# Nanobody mutations at the interface with a Streptomyces protein

The target is a peptidoglycan-binding domain-containing protein from Streptomyces.

Target sequence: MITRKRLALATATVALGSGLALGPAAGAFATAPQAAPARAAAEYSCANELYSGTAITKAGSPKKQVAEVQCLLKLFHGYSSLKADGLYGNKTHKAVYSFQKKKFPNKPSEWDGIVGKKTWAKLRAW

Starting nanobody and first template, numbered sequentially along the chain: QVKLQQSGGGLVQPGGSLRLSCAASESIPTNYLMGWYRQAPGNQRELVATINKKGFKYYADSVKGRFTISRDNAKNTVYLQMNNLEPGDTAVYYCNLIVLYETGRREHYWGQGTQVTVSS

Predicted complex (target, then binder):
């Protein structure tokens, strides 16, 4: 009986490989190249600005543009559990919506969960 | 130019406590974050905790529940109370001030650093 190592794989192939040369043997697990470690959503560093413009920012916007919104909310506006991962998902939408309700309390038309010029200005103000 | 003067730090056993202080040479009239980064040998400098001008606080996940940042506005000073220290907290701790401009640009000011060592 031949014991074979199972490698976690993705891909891509097949890196694991590593492992290549298993001798001629019957009945064994194939080992693919070792997959890169599972990536939790990486966060951008918020230490420096990731984006300096005022373009409309929403689902599907460029990652650094989204991450800048997230950084400003997280560090400067109290949304400390928000991750600056550059992905405009439900958590980011809800945080922007909540922020807009706070900053535009008498203007419900501004509470759309989408970052436009007025919301950018509030994010960069104190 | 703003100067940051740090104090505190030192050697402590695991489970012990330390308090770091950082005084700014002048009040900052605009939006800012003040707090600490830390750097262990061979690692990149990492954010630990911040407090903004309005008092909103941020903590890295690795220190939540153990560290508390606070501010005394009259003295332009922030404090980091570090409880239940672990060997993984060993690093040079740098006070940091980030000034936020309306363009989103950040300007950084750094203290001189203080060593914190957690060891039996």

All structures here are modeled, so read every binding effect as a prediction rather than a measurement.

## The CDR1 and CDR3 loops

If the N31→P + Y32→N variant were made, would it lose grip on the target?

Prediction: No, its grip would tighten, and it becomes the template. In CDR1, N31 hydrogen-bonds to the backbone of target A125 and packs on W126; P31 packs on both, while N32 makes only glancing contacts. Binder P29 gains a backbone hydrogen bond to target W126, perhaps because the added proline stiffens the loop.

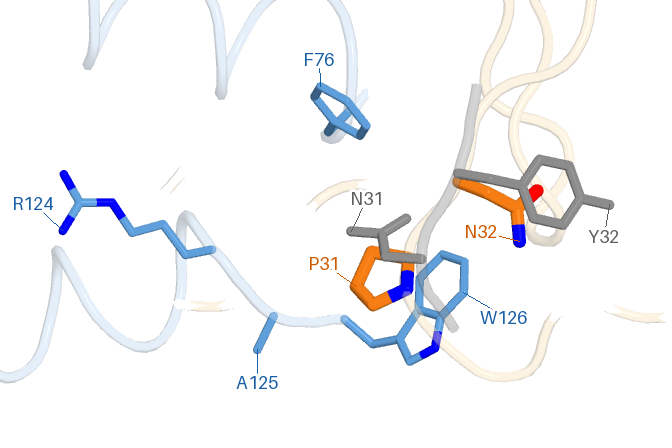
N31→P + Y32→N near target F76, A125 and W126, with old side chains gray, new ones orange and target residues blue. Throughout, dashed lines are the polar contacts of just the one model drawn; the text follows the consensus of the predictions, so the two can differ.

Relative to the template, would L33→R + L100→Y + R105→Y be expected to raise or lower binding?

Prediction: Lower it sharply, with no reliable binding mode. In the template, L33 rests on target L75 and F76, L100 on L72, F76 and R124, and R105 on E49. The largely hydrophobic patch under the leucines may tolerate charge or bulk poorly.

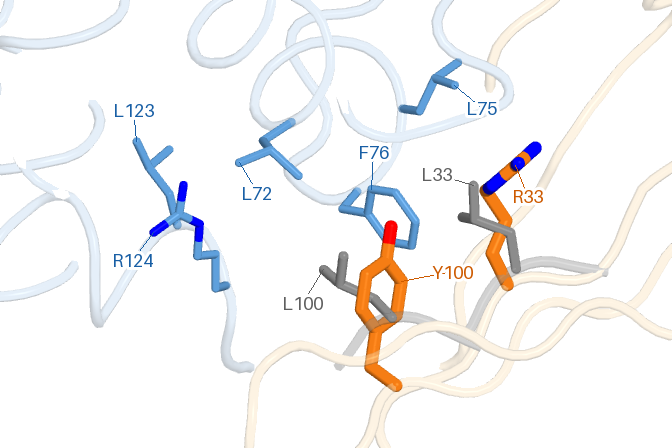
L100→Y and L33→R overlaid on the template's pose, near target L72, L75 and F76.

Does L33→R + F56→R render the binder less effective?

Prediction: Yes, far less effective, and its placement is uncertain. Arginines replace nonpolar side chains facing target L75 and F76 and, in CDR2, target H77 and G78. Burying their charges is probably costly.

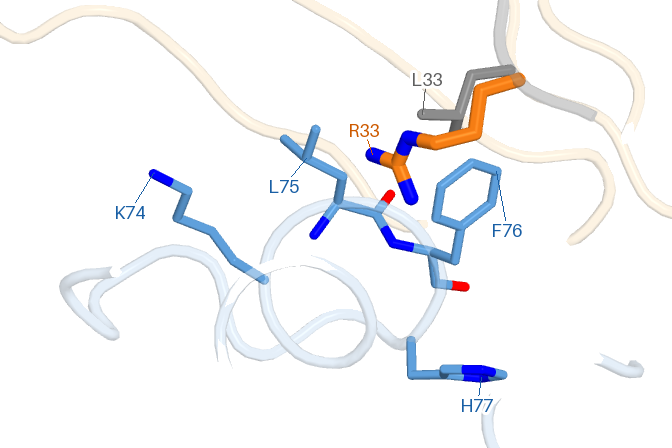
L33→R overlaid on the template's pose, near target L75 and F76.

Should I expect E102→D + G104→R + R105→K to leave binding intact, or change it?

Prediction: Change it, much for the worse, leaving no dependable pose. Of these CDR3 residues, only R105 packs on the target, at E49, and lysine keeps its charge. The loop may need glycine's flexibility or small size at 104.

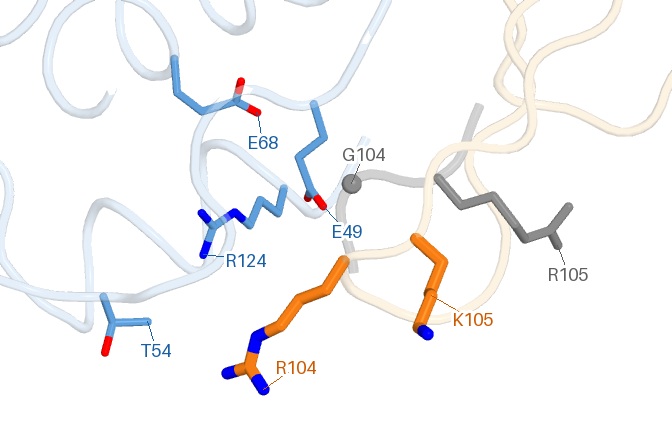
G104→R and R105→K near target E49, E68 and R124.

Is the P29→A + P31→D + L100→P + H108→Y variant expected to keep, gain or lose binding?

Prediction: Likely to lose much of it. The binder docks differently: A29 loses the bond to target W126, D31 only grazes that residue, and P100 moves onto it from L72, F76 and R124. Y108 packs on target A47 through E49 and bonds to the E49 backbone instead of A47's, apparently without compensating.

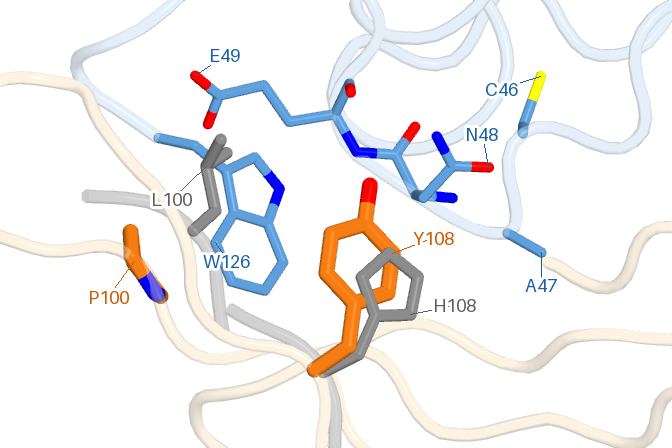
H108→Y and L100→P near target A47, E49 and W126, with the old binder overlaid on the new pose.

## CDR2 and its neighboring loops

Does K54→E + F56→Y + Y58→N + I98→M bring about stronger binding than the template's?

Prediction: Yes, stronger binding results, and all four mutations carry forward. E54 removes a positive charge near target K103, probably easing repulsion, and Y56 keeps the packing on H77 and G78. N58 retains contact with target K74, L75 and S80 and adds a hydrogen bond to the K74 backbone. M98 packs on target F76, which isoleucine only brushes, although P29 loses its bond. The credit cannot be apportioned.

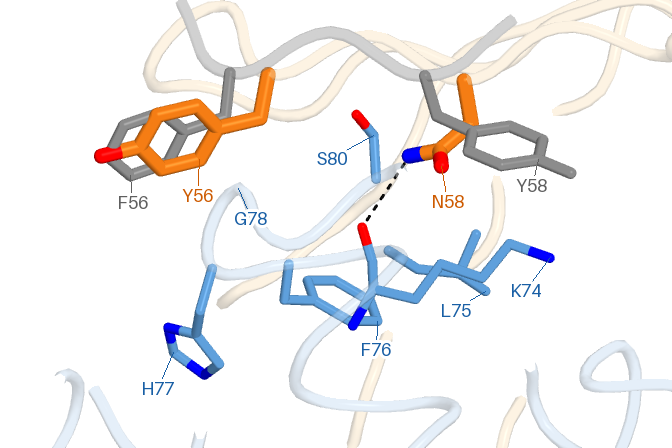
Y58→N and F56→Y near target K74, L75, H77, G78 and S80.

Would the L100→P + G104→N + R105→T + R106→K variant lose grip on the target?

Prediction: Yes, its grip would loosen greatly, with no convincing pose. The template's R106 forms a salt bridge with target E68, bonds to the C46 backbone and packs on A47 through E49. Lysine may not reproduce this network, and proline at 100 may distort CDR3.

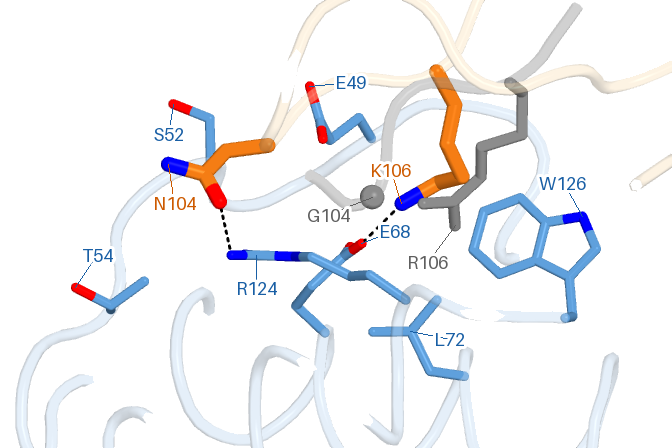
R106→K and G104→N near target E49, E68 and R124.

Would P31→Y + L33→Y be expected to raise or lower binding?

Prediction: Lower it considerably, leaving the pose unresolved. Both template residues pack on target F76, with P31 also on A125 and W126. Two aromatic rings may crowd this space.

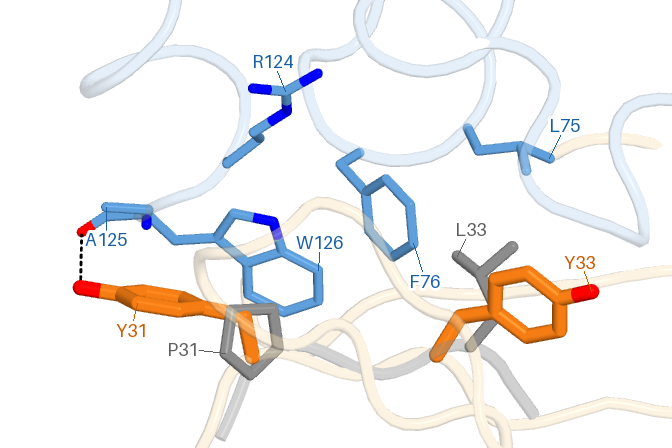
P31→Y + L33→Y near target L75, F76 and W126.

## Around the CDR3 tip

Does K53→R + G104→S + R106→S make the binder less effective?

Prediction: Yes, much less effective, without a trustworthy placement. K53 only skims target W126, so the likelier causes are losing glycine at 104 and losing R106's salt bridge to target E68, which short, neutral serine cannot form.

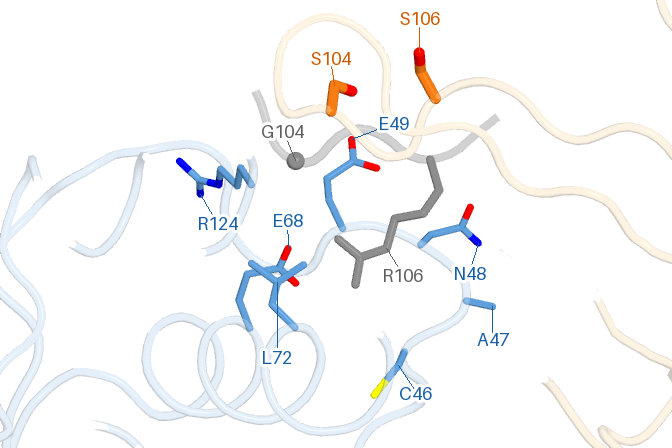
R106→S and G104→S overlaid on the template's pose, near target C46, E49 and E68.

Should I expect E102→Y + G104→E to preserve binding or change it?

Prediction: Change it, greatly for the worse. E104 gains packing on target S52 and R124, but Y102 finds no lasting contact. Binder N52 reaches target W126, while N58 leaves target L75 and R106 leaves A47, suggesting that the new contacts displace established ones.

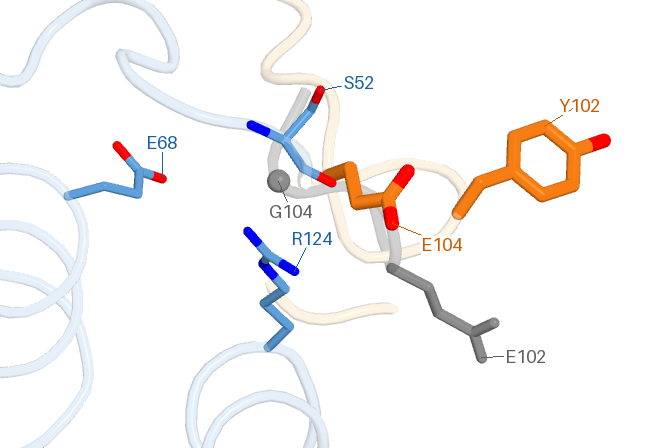
G104→E + E102→Y near target S52, E68 and R124.

Is L33→I + L100→F + T103→W + H108→L expected to keep, gain or lose binding?

Prediction: Likely to lose a great deal. I33 keeps leucine's partners, but F100 misses target R124 and W103 makes no stable contact. L108 cannot supply histidine's hydrogen bond to the target A47 backbone. N58 also loses its bond to target K74, and M98 trades F76 for A47. Added hydrophobicity seems a poor substitute for fit.

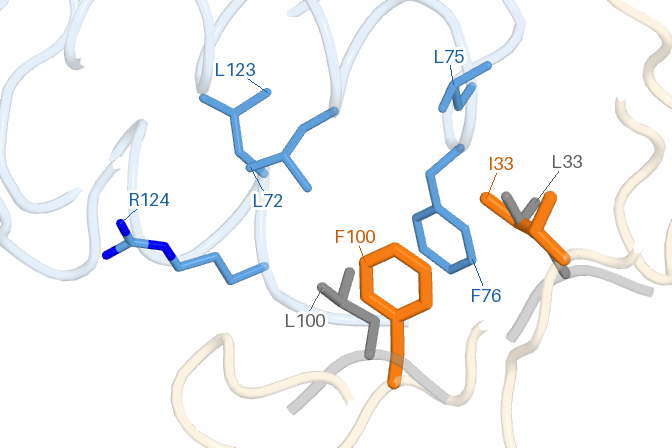
L100→F and L33→I near target L72, L75, F76 and R124.

Does E54→V + G104→H strengthen binding?

Prediction: No, binding weakens markedly. V54 loses its light target contacts, while H104 packs on target E49 and R124 and bonds to the S52 backbone. The binder shifts, separating L100 from target L72 and R105 from E49, and breaking N58's bond to K74. Again, a side chain at 104 may disturb the wider interface.

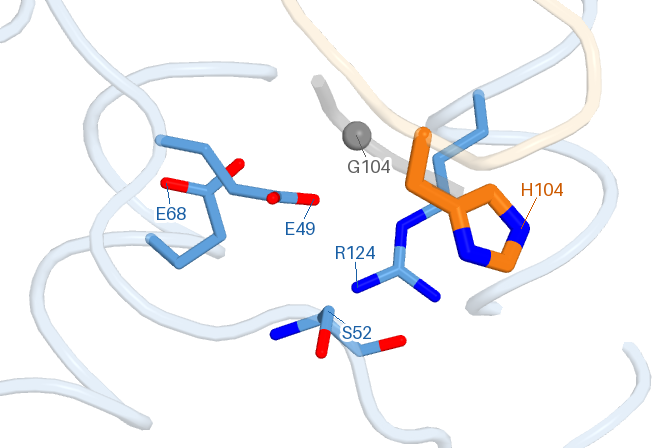
G104→H near target E49, S52 and R124.

## Around target L75 and F76

If T30→R + N52→S + E102→G were made, would the binder lose grip?

Prediction: No, its grip would tighten, making this the template. R30 brushes target W126, and G102, like glutamate before it, grazes R124. Binder S52 gives up asparagine's hydrogen bond to the target F76 backbone and just touches L75. These contacts do not explain the gain.

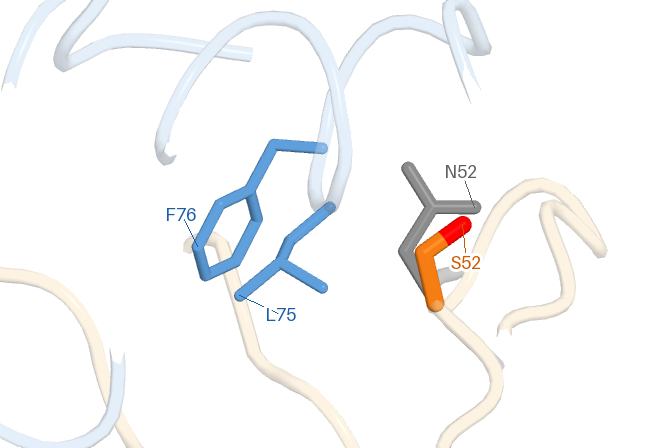
N52→S near target L75 and F76.

Relative to this template, would L33→H + G104→L raise or lower binding?

Prediction: Lower it steeply, with no credible pose. Histidine brings polarity to the site facing target L75 and F76, and leucine adds bulk to the CDR3 tip. Either could be responsible.

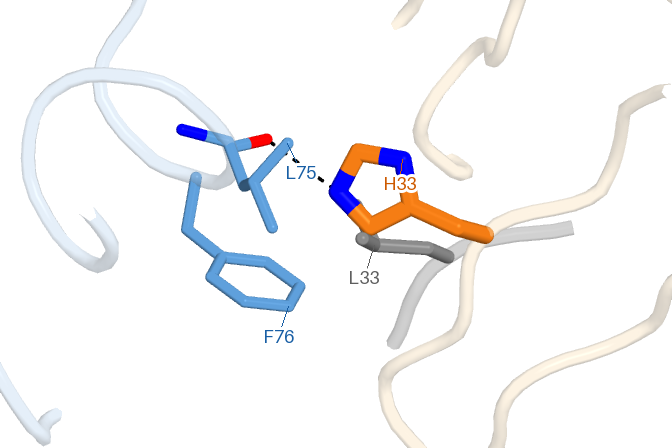
L33→H near target L75 and F76.

Does L100→K + G102→L + R105→F render the binder less effective?

Prediction: Yes, less effective. K100 still packs on target L72 and F76 and bonds to the backbones of R124 and A125, which L102 only skims. However, F105 has little contact with target E49, and P31 leaves A125. The new bonds may not repay placing a charge beside nonpolar residues and removing one beside a glutamate.

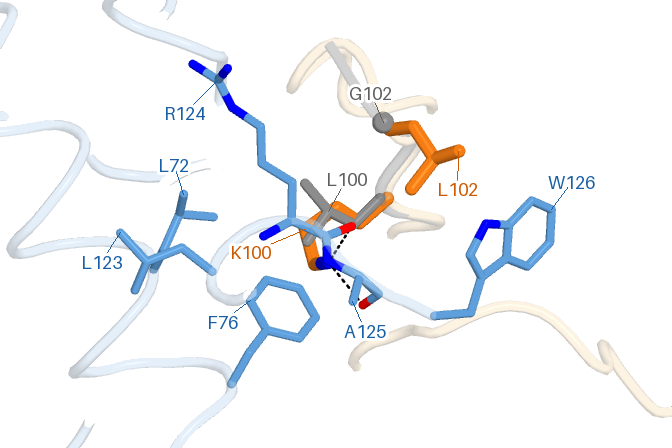
L100→K and G102→L near target L72, F76, R124 and A125.

Should I expect S52→L + Y56→W to leave binding intact?

Prediction: No, expect a large change for the worse. L52 gains packing on target L75 and F76, but W56 keeps only G78, whereas Y56 also reaches F76 and H77. K53 leaves target W126 and N58 leaves S80, so the extra bulk may push CDR2 out of place.

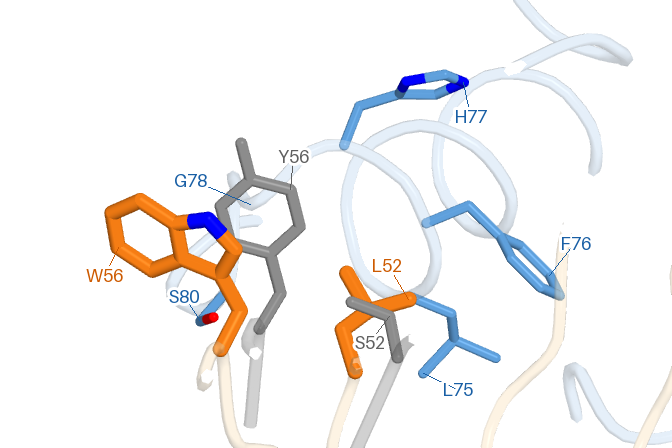
Y56→W + S52→L near target L75, F76, H77 and G78.

Is L33→G + Y56→D + L100→F + Y101→D expected to keep, gain or lose binding?

Prediction: Likely to lose heavily, with no settled pose. Three binder side chains that pack on target F76 change together: one vanishes, one becomes charged and one grows. Losing that fit probably matters more than replacing Y101, which only grazes target R124.

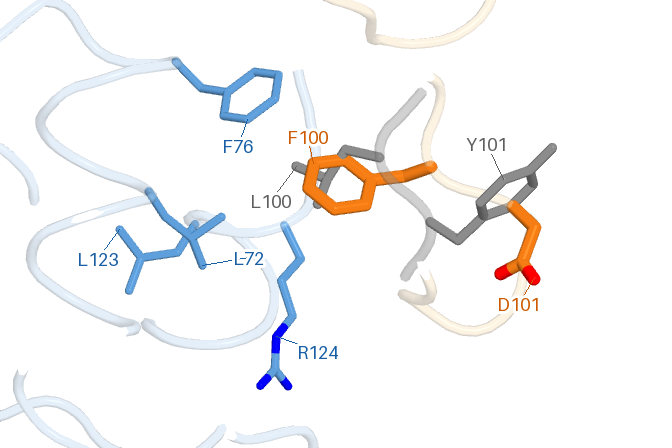
L100→F and Y101→D overlaid on the template's pose, near target L72, F76 and R124.

Does L33→Y + Y101→S + G102→P + T103→R bring about stronger binding?

Prediction: No, binding weakens. Y33 keeps target L75 but loses F76, and N58 loses L75 and S80. S101 and R103 make only light contacts. P102 packs on target W126 and R106 adds a backbone bond to E49, apparently too little to offset the lost packing.

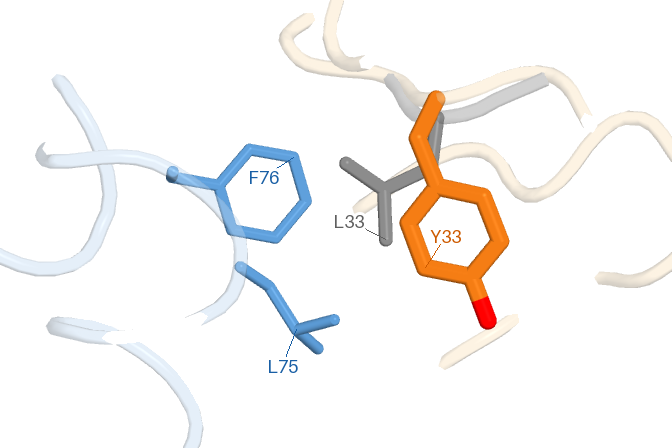
L33→Y near target L75 and F76.

## The whole interface

The best design combines N31→P + Y32→N, K54→E + F56→Y + Y58→N + I98→M, and T30→R + N52→S + E102→G. It has a confidently modeled interface and is predicted to bind far better than the start.

Final sequence: QVKLQQSGGGLVQPGGSLRLSCAASESIPRPNLMGWYRQAPGNQRELVATISKEGYKNYADSVKGRFTISRDNAKNTVYLQMNNLEPGDTAVYYCNLMVLYGTGRREHYWGQGTQVTVSS

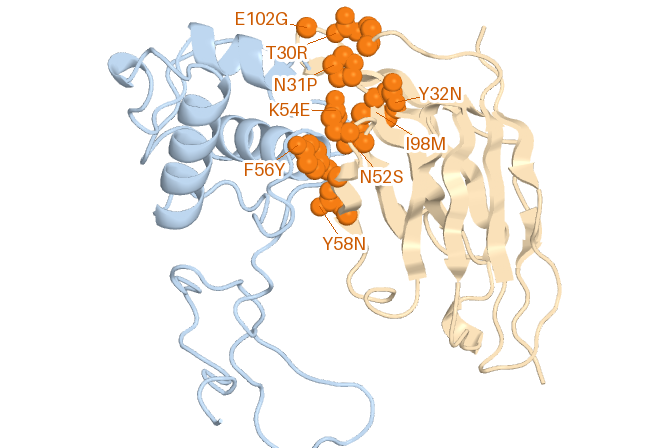
The final complex, with the target pale blue, the binder pale orange and side chains that differ from the start as orange spheres.

The predictions favor closely fitting, nonpolar cover for the target's helical L72, L75 and F76: leucines at binder 33 and 100, supported by P31 and M98. In CDR2, they favor tyrosine at 56 against target H77 and G78, asparagine at 58 bonding to the K74 backbone, small serine at 52, and glutamate rather than lysine at 54, near target K103. Binder P31, K53 and E54 pack on target W126.

For target C46 through E49 and E68, they favor side chains that offer charge or hydrogen bonds: R106 for the salt bridge and a backbone bond, H108 for another backbone bond, and R105 beside the acidic E49.

They disfavor replacing binder L33, L100, G104 or R106, or enlarging 52 and 56 together, even when new contacts appear. Because every variant carries several mutations, each single-position preference remains an inference.